A single arginine stands out on the strand-rich face of this target, a FAS1-like dehydratase domain-containing protein from Actinomycetes, in a patch otherwise rich in valine, threonine and serine. The binder was a 115-residue nanobody, numbered sequentially along its chain. Every structure and binding effect described here was computed, and none was measured.

Target sequence: MSTDNADDHVVVVTGDPVTVTSEVVARFAESVGAPSGQAPATLAAALTAPVQRAVMEHPDLRIDLSRTLHTAQSSVHHRPIVVGDVLTATATVTGVRSARGGRMIGFDTVLRDPSGTAVQTLSSALLTAEVEG

Starting nanobody: QVQLQESGGGLVQAGGSLRLSCAVSGITFSKATMYWYRQAPGKQRELVAIITGLGSTKYADSAKGRFTISRDNTKNTVYLQMDNLKPEDTAVYYCNALRGTGDYWGQGTQVTVSS

In silico complex, binder last:
Amino acid sequence: MSTDNADDHVVVVTGDPVTVTSEVVARFAESVGAPSGQAPATLAAALTAPVQRAVMEHPDLRIDLSRTLHTAQSSVHHRPIVVGDVLTATATVTGVRSARGGRMIGFDTVLRDPSGTAVQTLSSALLTAEVEG
Amino acid sequence: QVQLQESGGGLVQAGGSLRLSCAVSGITFSKATMYWYRQAPGKQRELVAIITGLGSTKYADSAKGRFTISRDNTKNTVYLQMDNLKPEDTAVYYCNALRGTGDYWGQGTQVTVSS
Repeated sequence: MSTDNADDHVVVVTGDPVTVTSEVVARFAESVGAPSGQAPATLAAALTAPVQRAVMEHPDLRIDLSRTLHTAQSSVHHRPIVVGDVLTATATVTGVRSARGGRMIGFDTVLRDPSGTAVQTLSSALLTAEVEG
Repeated sequence: QVQLQESGGGLVQAGGSLRLSCAVSGITFSKATMYWYRQAPGKQRELVAIITGLGSTKYADSAKGRFTISRDNTKNTVYLQMDNLKPEDTAVYYCNALRGTGDYWGQGTQVTVSS
């Protein structure tokens, strides 16, 4: 008997909260070669990337990244990141369906403060080949 | 304009049940991911349950086995059935919708569970 409800493919990955200090902003800007001391737009990507990677590597999804294409991506920055923010990223699989040549997997990612206010939302879709046995 | 309106909160004795509703207008409801959050006084807002546009669900550990999220796309409404309520479930419960680029919140409904 299967105890795994894999047909729903409900994967939710939440990262650790990150406190945005002036030091964090400065070190991130330096690491990506940004010329300003302001929070670069890509800081939100750094905060969301670990949960997105965890979804793509989640064993229940059986994604072979070497045989996977991003077919759609979109993002919205609802407000800028500011020093003093405490931000948590959550990635949620929104659908898995069979398609010729593999599977289409959708997932959404949101970066939120402790009041629940979204800072960034991302919507992603992948086409991946089946994992061979 | 997007509106989310929660209802169904109230006072209930421990062990009892409540069904919360959230009516949604101004977005394509069938494609929205719907969330229930709650916030007790002095605590951070916490996720309770998720239902995607495709009907997949996920629950916080504190809600598993007692709460059920569901949706009716013909009524543009998401529900939270809460059973076997405990005093620690006392909170304001918020409906949240994520659709396209938008992130929308209701005003909340109070749930109070007395011992």

That arginine, target Arg112, initially formed a salt bridge with binder Asp103 and a hydrogen bond with binder Asn96. Elsewhere CDR3 lay against target Val76 and Asp108, CDR2 covered Val10 and Val12, and the framework met the Pro114–Gly116 turn. This design was the first baseline, the best so far on which each step was built.

## Step 1: positions 56 and 103

Following p.Ser56Lys and p.Asp103Trp, predicted affinity decreased sharply from the baseline, and no reliable pose emerged. Binder Ser56 had rested on target Val10, while Asp103 paired with Arg112 and lay against Ala118. Tryptophan cannot supply that countercharge, a plausible cost, though the long lysine may also have fitted poorly.

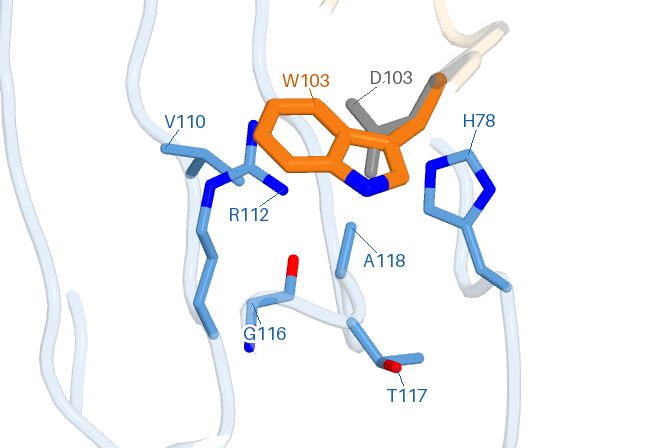
The p.Asp103Trp site near target Arg112 and Ala118, with the old side chain gray, the new one orange and target residues blue. Each close-up shows one of several predicted models, with close polar atoms joined by dashes; the text counts only contacts that most of the models share.

## Step 2: positions 96 and 101

After p.Asn96Thr and p.Thr101Ser, modelled binding moved far downward, leaving the placement uncertain. Threonine may be too short to reproduce Asn96's hydrogen bond to target Arg112, and serine lacks a methyl group that probably helped Thr101 sit against target Val76.

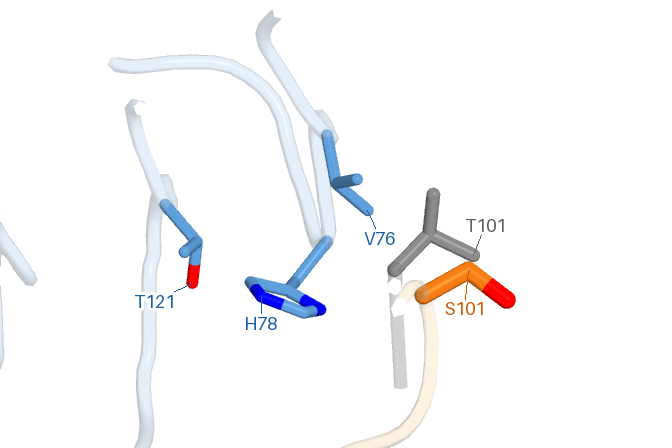
The p.Thr101Ser site with target Val76, His78 and Thr121.

## Step 3: positions 33 and 101

For the p.Thr33Gln and p.Thr101Phe variant, predicted binding deteriorated severely, without a trustworthy complex. Thr33 in CDR1 had only grazed target Thr94, and Thr101 had lain on Val76. Both replacements were larger, so crowding was a possible cause.

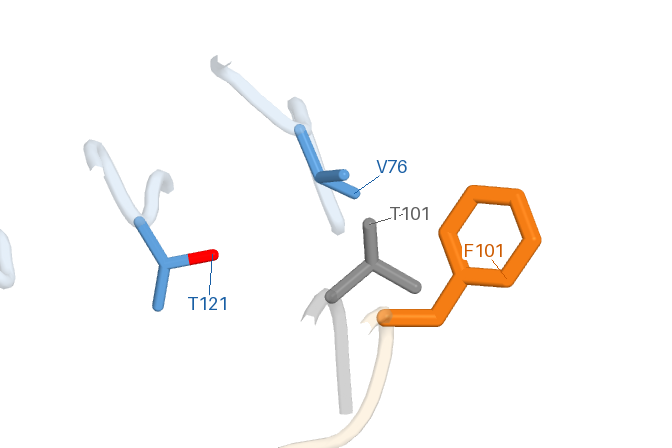
The p.Thr101Phe site with target Val76 and Thr121.

## Step 4: positions 56 and 101

Carrying p.Ser56Asn and p.Thr101Ser, the binder fell far short of the baseline in the model and could not be placed confidently. The original residues had contacted target Val10 and Val76, respectively. Ser101 had now featured in two large losses, which cast suspicion on it, although it was never tested alone.

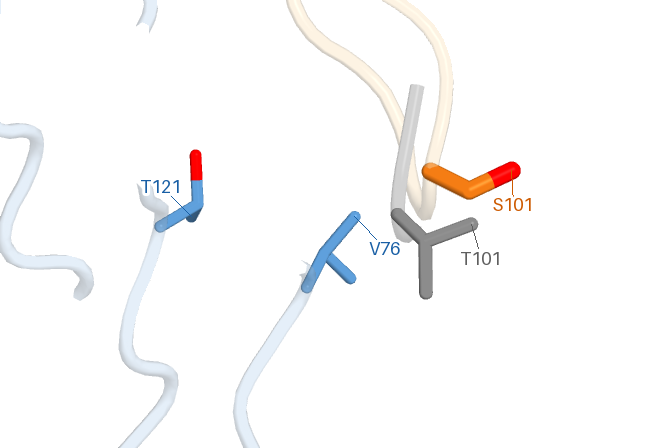
The p.Thr101Ser site beside target Val76 and Thr121.

## Step 5: positions 56 and 59

Swapping in p.Ser56Gly and p.Tyr59Leu left a much stronger predicted binder, and both mutations entered the baseline. Gly56 gave up the contact with target Val10 and merely brushed Asp8. Leu59 skimmed Asp7, where tyrosine had made no persistent contact.

These slight contacts hardly explained the gain. Farther away, framework Arg45 acquired a main-chain hydrogen bond with target Pro114 and settled against Ser115, so the CDR2 changes may have let the whole domain seat differently.

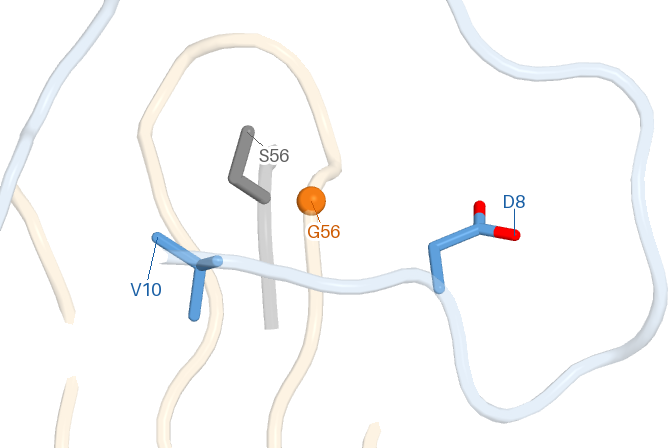
The p.Ser56Gly site with target Asp8 and Val10.

## Step 6: positions 54 and 55

With p.Leu54Met and p.Gly55Asn, predicted affinity increased, and the pair was kept. Leu54 had only just reached target Gly95 and Val96, whereas Met54 lay properly against Gly95. A flexible, unbranched side chain plausibly suits the exposed backbone at a glycine. Position 55 made no lasting contact before or after, though an effect on loop shape remained possible.

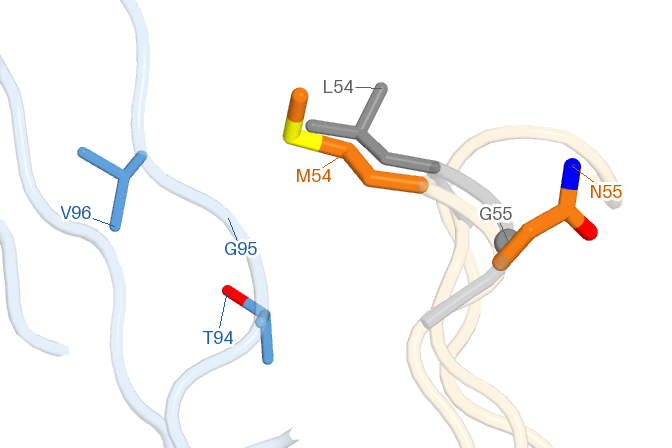
The p.Leu54Met and p.Gly55Asn sites with target Thr94, Gly95 and Val96.

## Step 7: positions 58 and 100

On introducing p.Lys58Gln and p.Gly100Arg, modelled binding moved steeply downward, and no dependable pose was found. Lys58 had leaned on target Val12, and Gly100 had lightly touched Asp108 and Ser123. Arginine might seem a natural partner for that aspartate, but the glycine may have provided necessary room or backbone freedom.

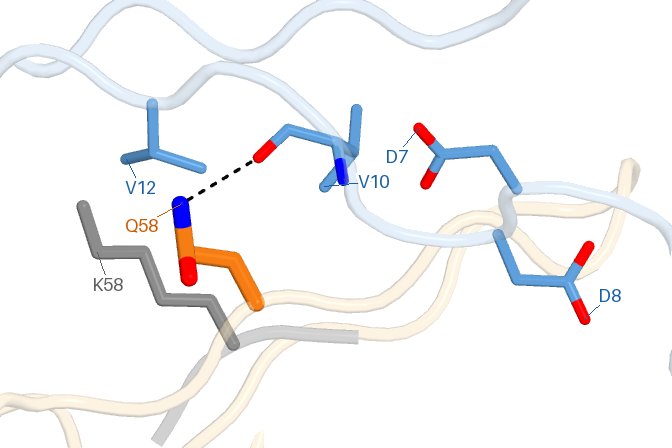
The p.Lys58Gln site with target Asp8, Val10 and Val12.

## Step 8: positions 52, 58 and 98

For the p.Thr52Ser, p.Lys58Gln and p.Leu98Asn variant, predicted binding improved, and all three were carried forward. The pose shifted, with position 52 moving from target Val10 and Thr94 onto Thr92. Gln58 kept the contact with Val12 and added hydrogen bonds to its backbone and to Thr14, as suits an amide beside an accessible strand. Asn98 lay on Val110, as leucine had.

Binder Thr33 took over hydrogen bonding to target Thr92 from Tyr35, which now rested against Arg112. Binder Gln44 and Arg45 lost their interactions with Pro114. No single mutation could take the credit, but Gln58 was evidently tolerable here, making Arg100 the likelier problem in step 7.

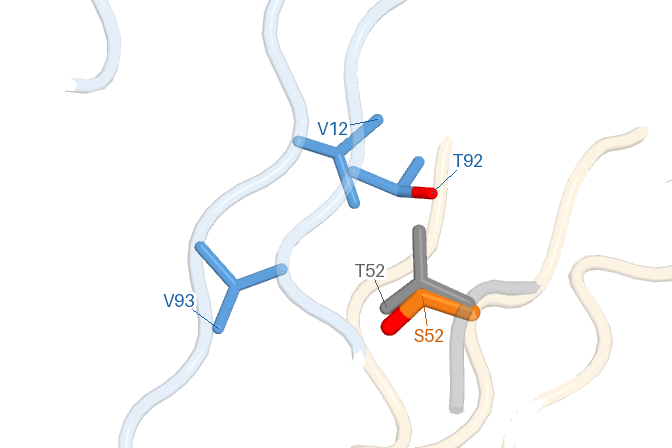
The p.Thr52Ser site with target Val12, Thr92 and Val93.

## Step 9: positions 35 and 57

Assessed with p.Tyr35Leu and p.Thr57Gly, the binder underperformed the baseline by a wide predicted margin and had no well-defined pose. Leucine probably could not replace the broad ring that Tyr35 offered target Arg112. Thr57 had scarcely met Val12, but glycine there could have loosened CDR2.

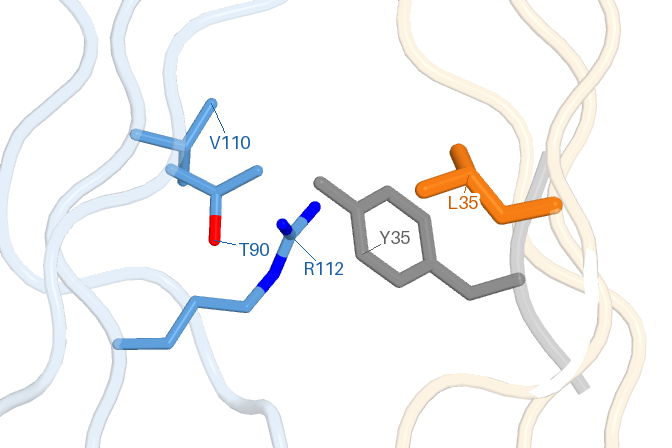
The p.Tyr35Leu site with target Thr90, Val110 and Arg112.

## Step 10: positions 98 and 102

Substituting p.Asn98Asp and p.Gly102Asp gave a far weaker predicted binder whose position was unresolved. Asn98 had covered target Val110, and Gly102 had brushed Thr121. Burying a carboxylate against valine is costly, and the added negative charge may also have been repelled by target Asp108.

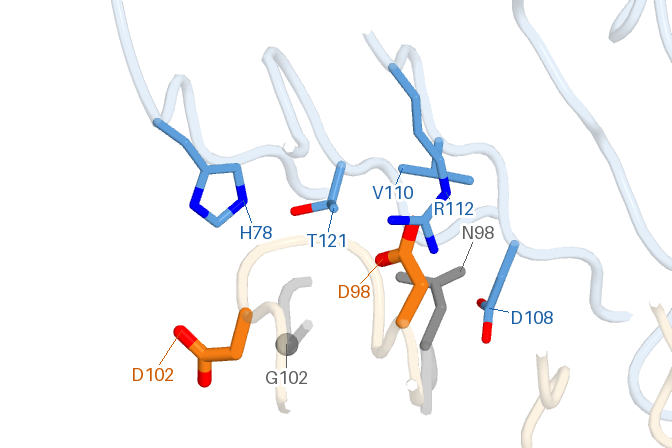
The p.Asn98Asp and p.Gly102Asp sites with target Asp108, Val110, Arg112 and Thr121.

## Step 11: positions 54 and 101

Following p.Met54Phe and p.Thr101Asn, computed affinity decreased. In the baseline, Met54 now spanned target His9 and Val93–Gly95. Phenylalanine reached Val96 but left His9 and Thr94. Thr101 had nestled against Ser74–Val76, with its backbone hydrogen-bonded to Thr121, whereas asparagine only grazed Val76.

Binder Gln58 also lost its bond to the Val12 backbone, and Arg99 its salt bridge with target Asp108. New hydrogen bonds from binder Ser52 to Val93 and Asn98 to Thr121 apparently did not compensate.

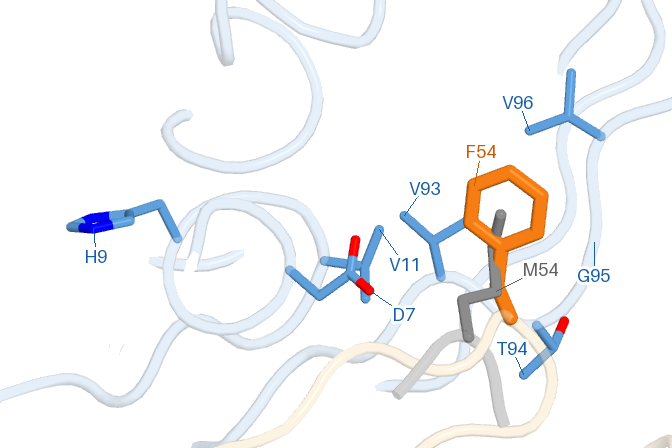
The p.Met54Phe site with target His9 and Val93 through Val96.

## Step 12: positions 31, 58 and 99

After p.Lys31Tyr, p.Gln58Tyr and p.Arg99Lys, modelled binding moved far downward, with no credible arrangement of the complex. Lys31 had been marginal, near target Thr94 and Asp108. Tyrosine was unlikely to reproduce Gln58's bonds to Val12 and Thr14, and lysine, although still positive, lacks the guanidinium with which Arg99 engaged Asp108.

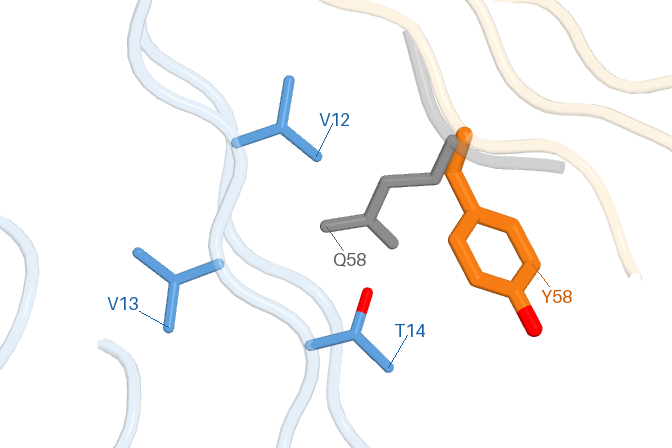
The p.Gln58Tyr site with target Val12, Val13 and Thr14.

## Step 13: positions 99 and 101

For the p.Arg99Tyr and p.Thr101Lys variant, predicted binding deteriorated. Tyr99 gave up the salt bridge to target Asp108 and found no stable partner. Lys101 retained Val76 but lost Ser74, Ser75 and the bond to Thr121, which binder Asn98 now engaged instead.

The hydrogen bonds from binder Gly100 to Asp108 and from Gln58 to the Val12 backbone also disappeared, as did Thr33's packing on Thr92. This suggested a disturbance extending beyond CDR3.

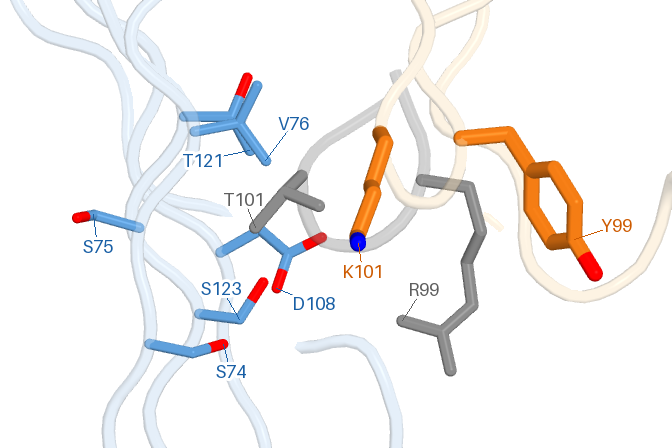
The p.Arg99Tyr and p.Thr101Lys sites with target Ser74 through Val76, Asp108 and Thr121.

## Step 14: positions 54 and 55

Bearing p.Met54Phe and p.Asn55Tyr, the binder underperformed the baseline in the prediction. Phe54 again traded target His9 and Thr94 for Val96, this time adding a main-chain hydrogen bond with Val93. Tyr55 stayed peripheral, adding a glancing contact with Asn5 to the one with Val10. As in step 11, Gln58 lost its bond to the Val12 backbone, hinting that the rigid ring at 54 displaced CDR2.

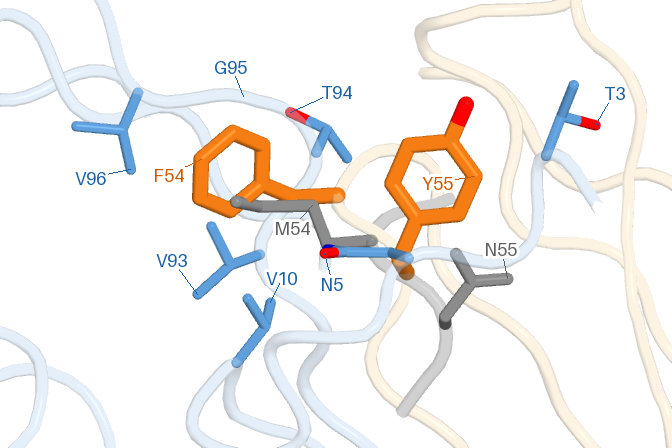
The p.Met54Phe and p.Asn55Tyr sites with target Asn5, Val10 and Val93 through Val96.

## Step 15: positions 31 and 103

Swapping in p.Lys31His and p.Asp103Met left a much weaker predicted binder that lacked a convincing pose. Lys31 had only skirted target Thr94 and Asp108, so the stronger suspect was removal of the charge opposite Arg112. Methionine might cover Ala118 but, like tryptophan earlier, could not form the salt bridge.

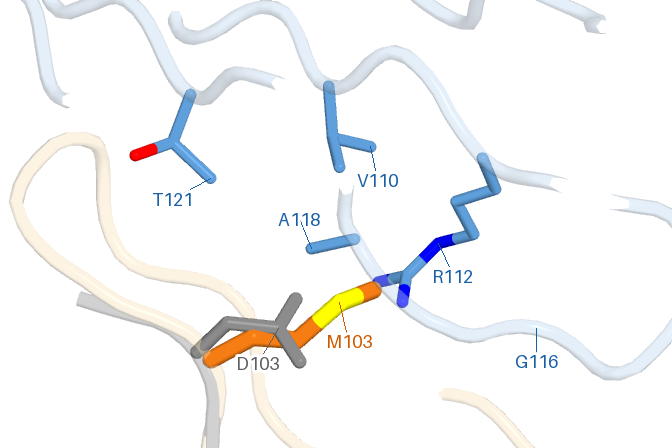
The p.Asp103Met site with target Val110, Arg112 and Ala118.

## Step 16: positions 54 and 58

With p.Met54Ser and p.Gln58Phe, predicted affinity decreased greatly. Ser54 kept none of methionine's contacts, presumably being too short. Phe58 lay on target Val10 and Val12 but could not make glutamine's side-chain hydrogen bonds. Binder Asn98 also left Val110, while Gln44 regained Pro114. Hydrophobic contact at 58 was apparently not enough to offset these losses.

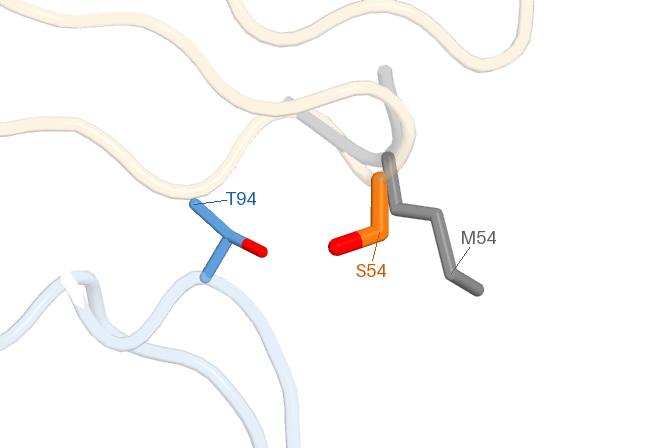
The p.Met54Ser site with target Thr94.

## What the target wants

The best design came from step 8, combining p.Thr52Ser, p.Leu54Met, p.Gly55Asn, p.Ser56Gly, p.Lys58Gln, p.Tyr59Leu and p.Leu98Asn. It had a confidently modelled interface and was predicted to bind far better than the starting nanobody.

Final nanobody: QVQLQESGGGLVQAGGSLRLSCAVSGITFSKATMYWYRQAPGKQRELVAIISGMNGTQLADSAKGRFTISRDNTKNTVYLQMDNLKPEDTAVYYCNANRGTGDYWGQGTQVTVSS

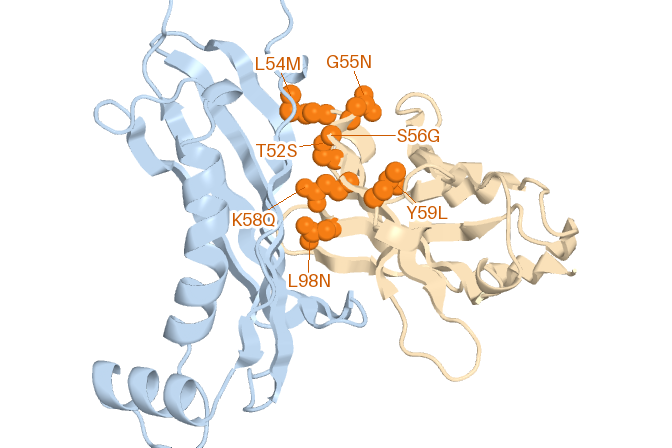
The final complex, with the target pale blue, the binder pale orange and side chains that differ from the start as orange spheres.

The predictions favored surrounding target Arg112 with a carboxylate at binder position 103, an amide at 96 and an aromatic ring at 35. Target Asp108 was best met by Arg99 and the backbone of Gly100. The compact Thr101 suited Ser74–Val76 and Thr121, and a neutral residue at 98 covered Val110.

Across the rest of the face, the models favored small hydroxyl residues at binder 33 and 52 against target Thr92, flexible methionine at 54 over Val93–Gly95, and glutamine at 58 for Val12 and Thr14. Gly56 and Leu59 accompanied the largest gain despite little direct contact. Framework Tyr37, Gln44, Arg45 and Trp105 held target Ser115 and Gly116.

The predictions disfavored removing either salt bridge, adding acidic residues at 98 and 102, enlarging Gly100, replacing Thr101, placing aromatics at 54 or 58, and shortening Met54 to serine. Because every step combined mutations, these single-position preferences remain inferences.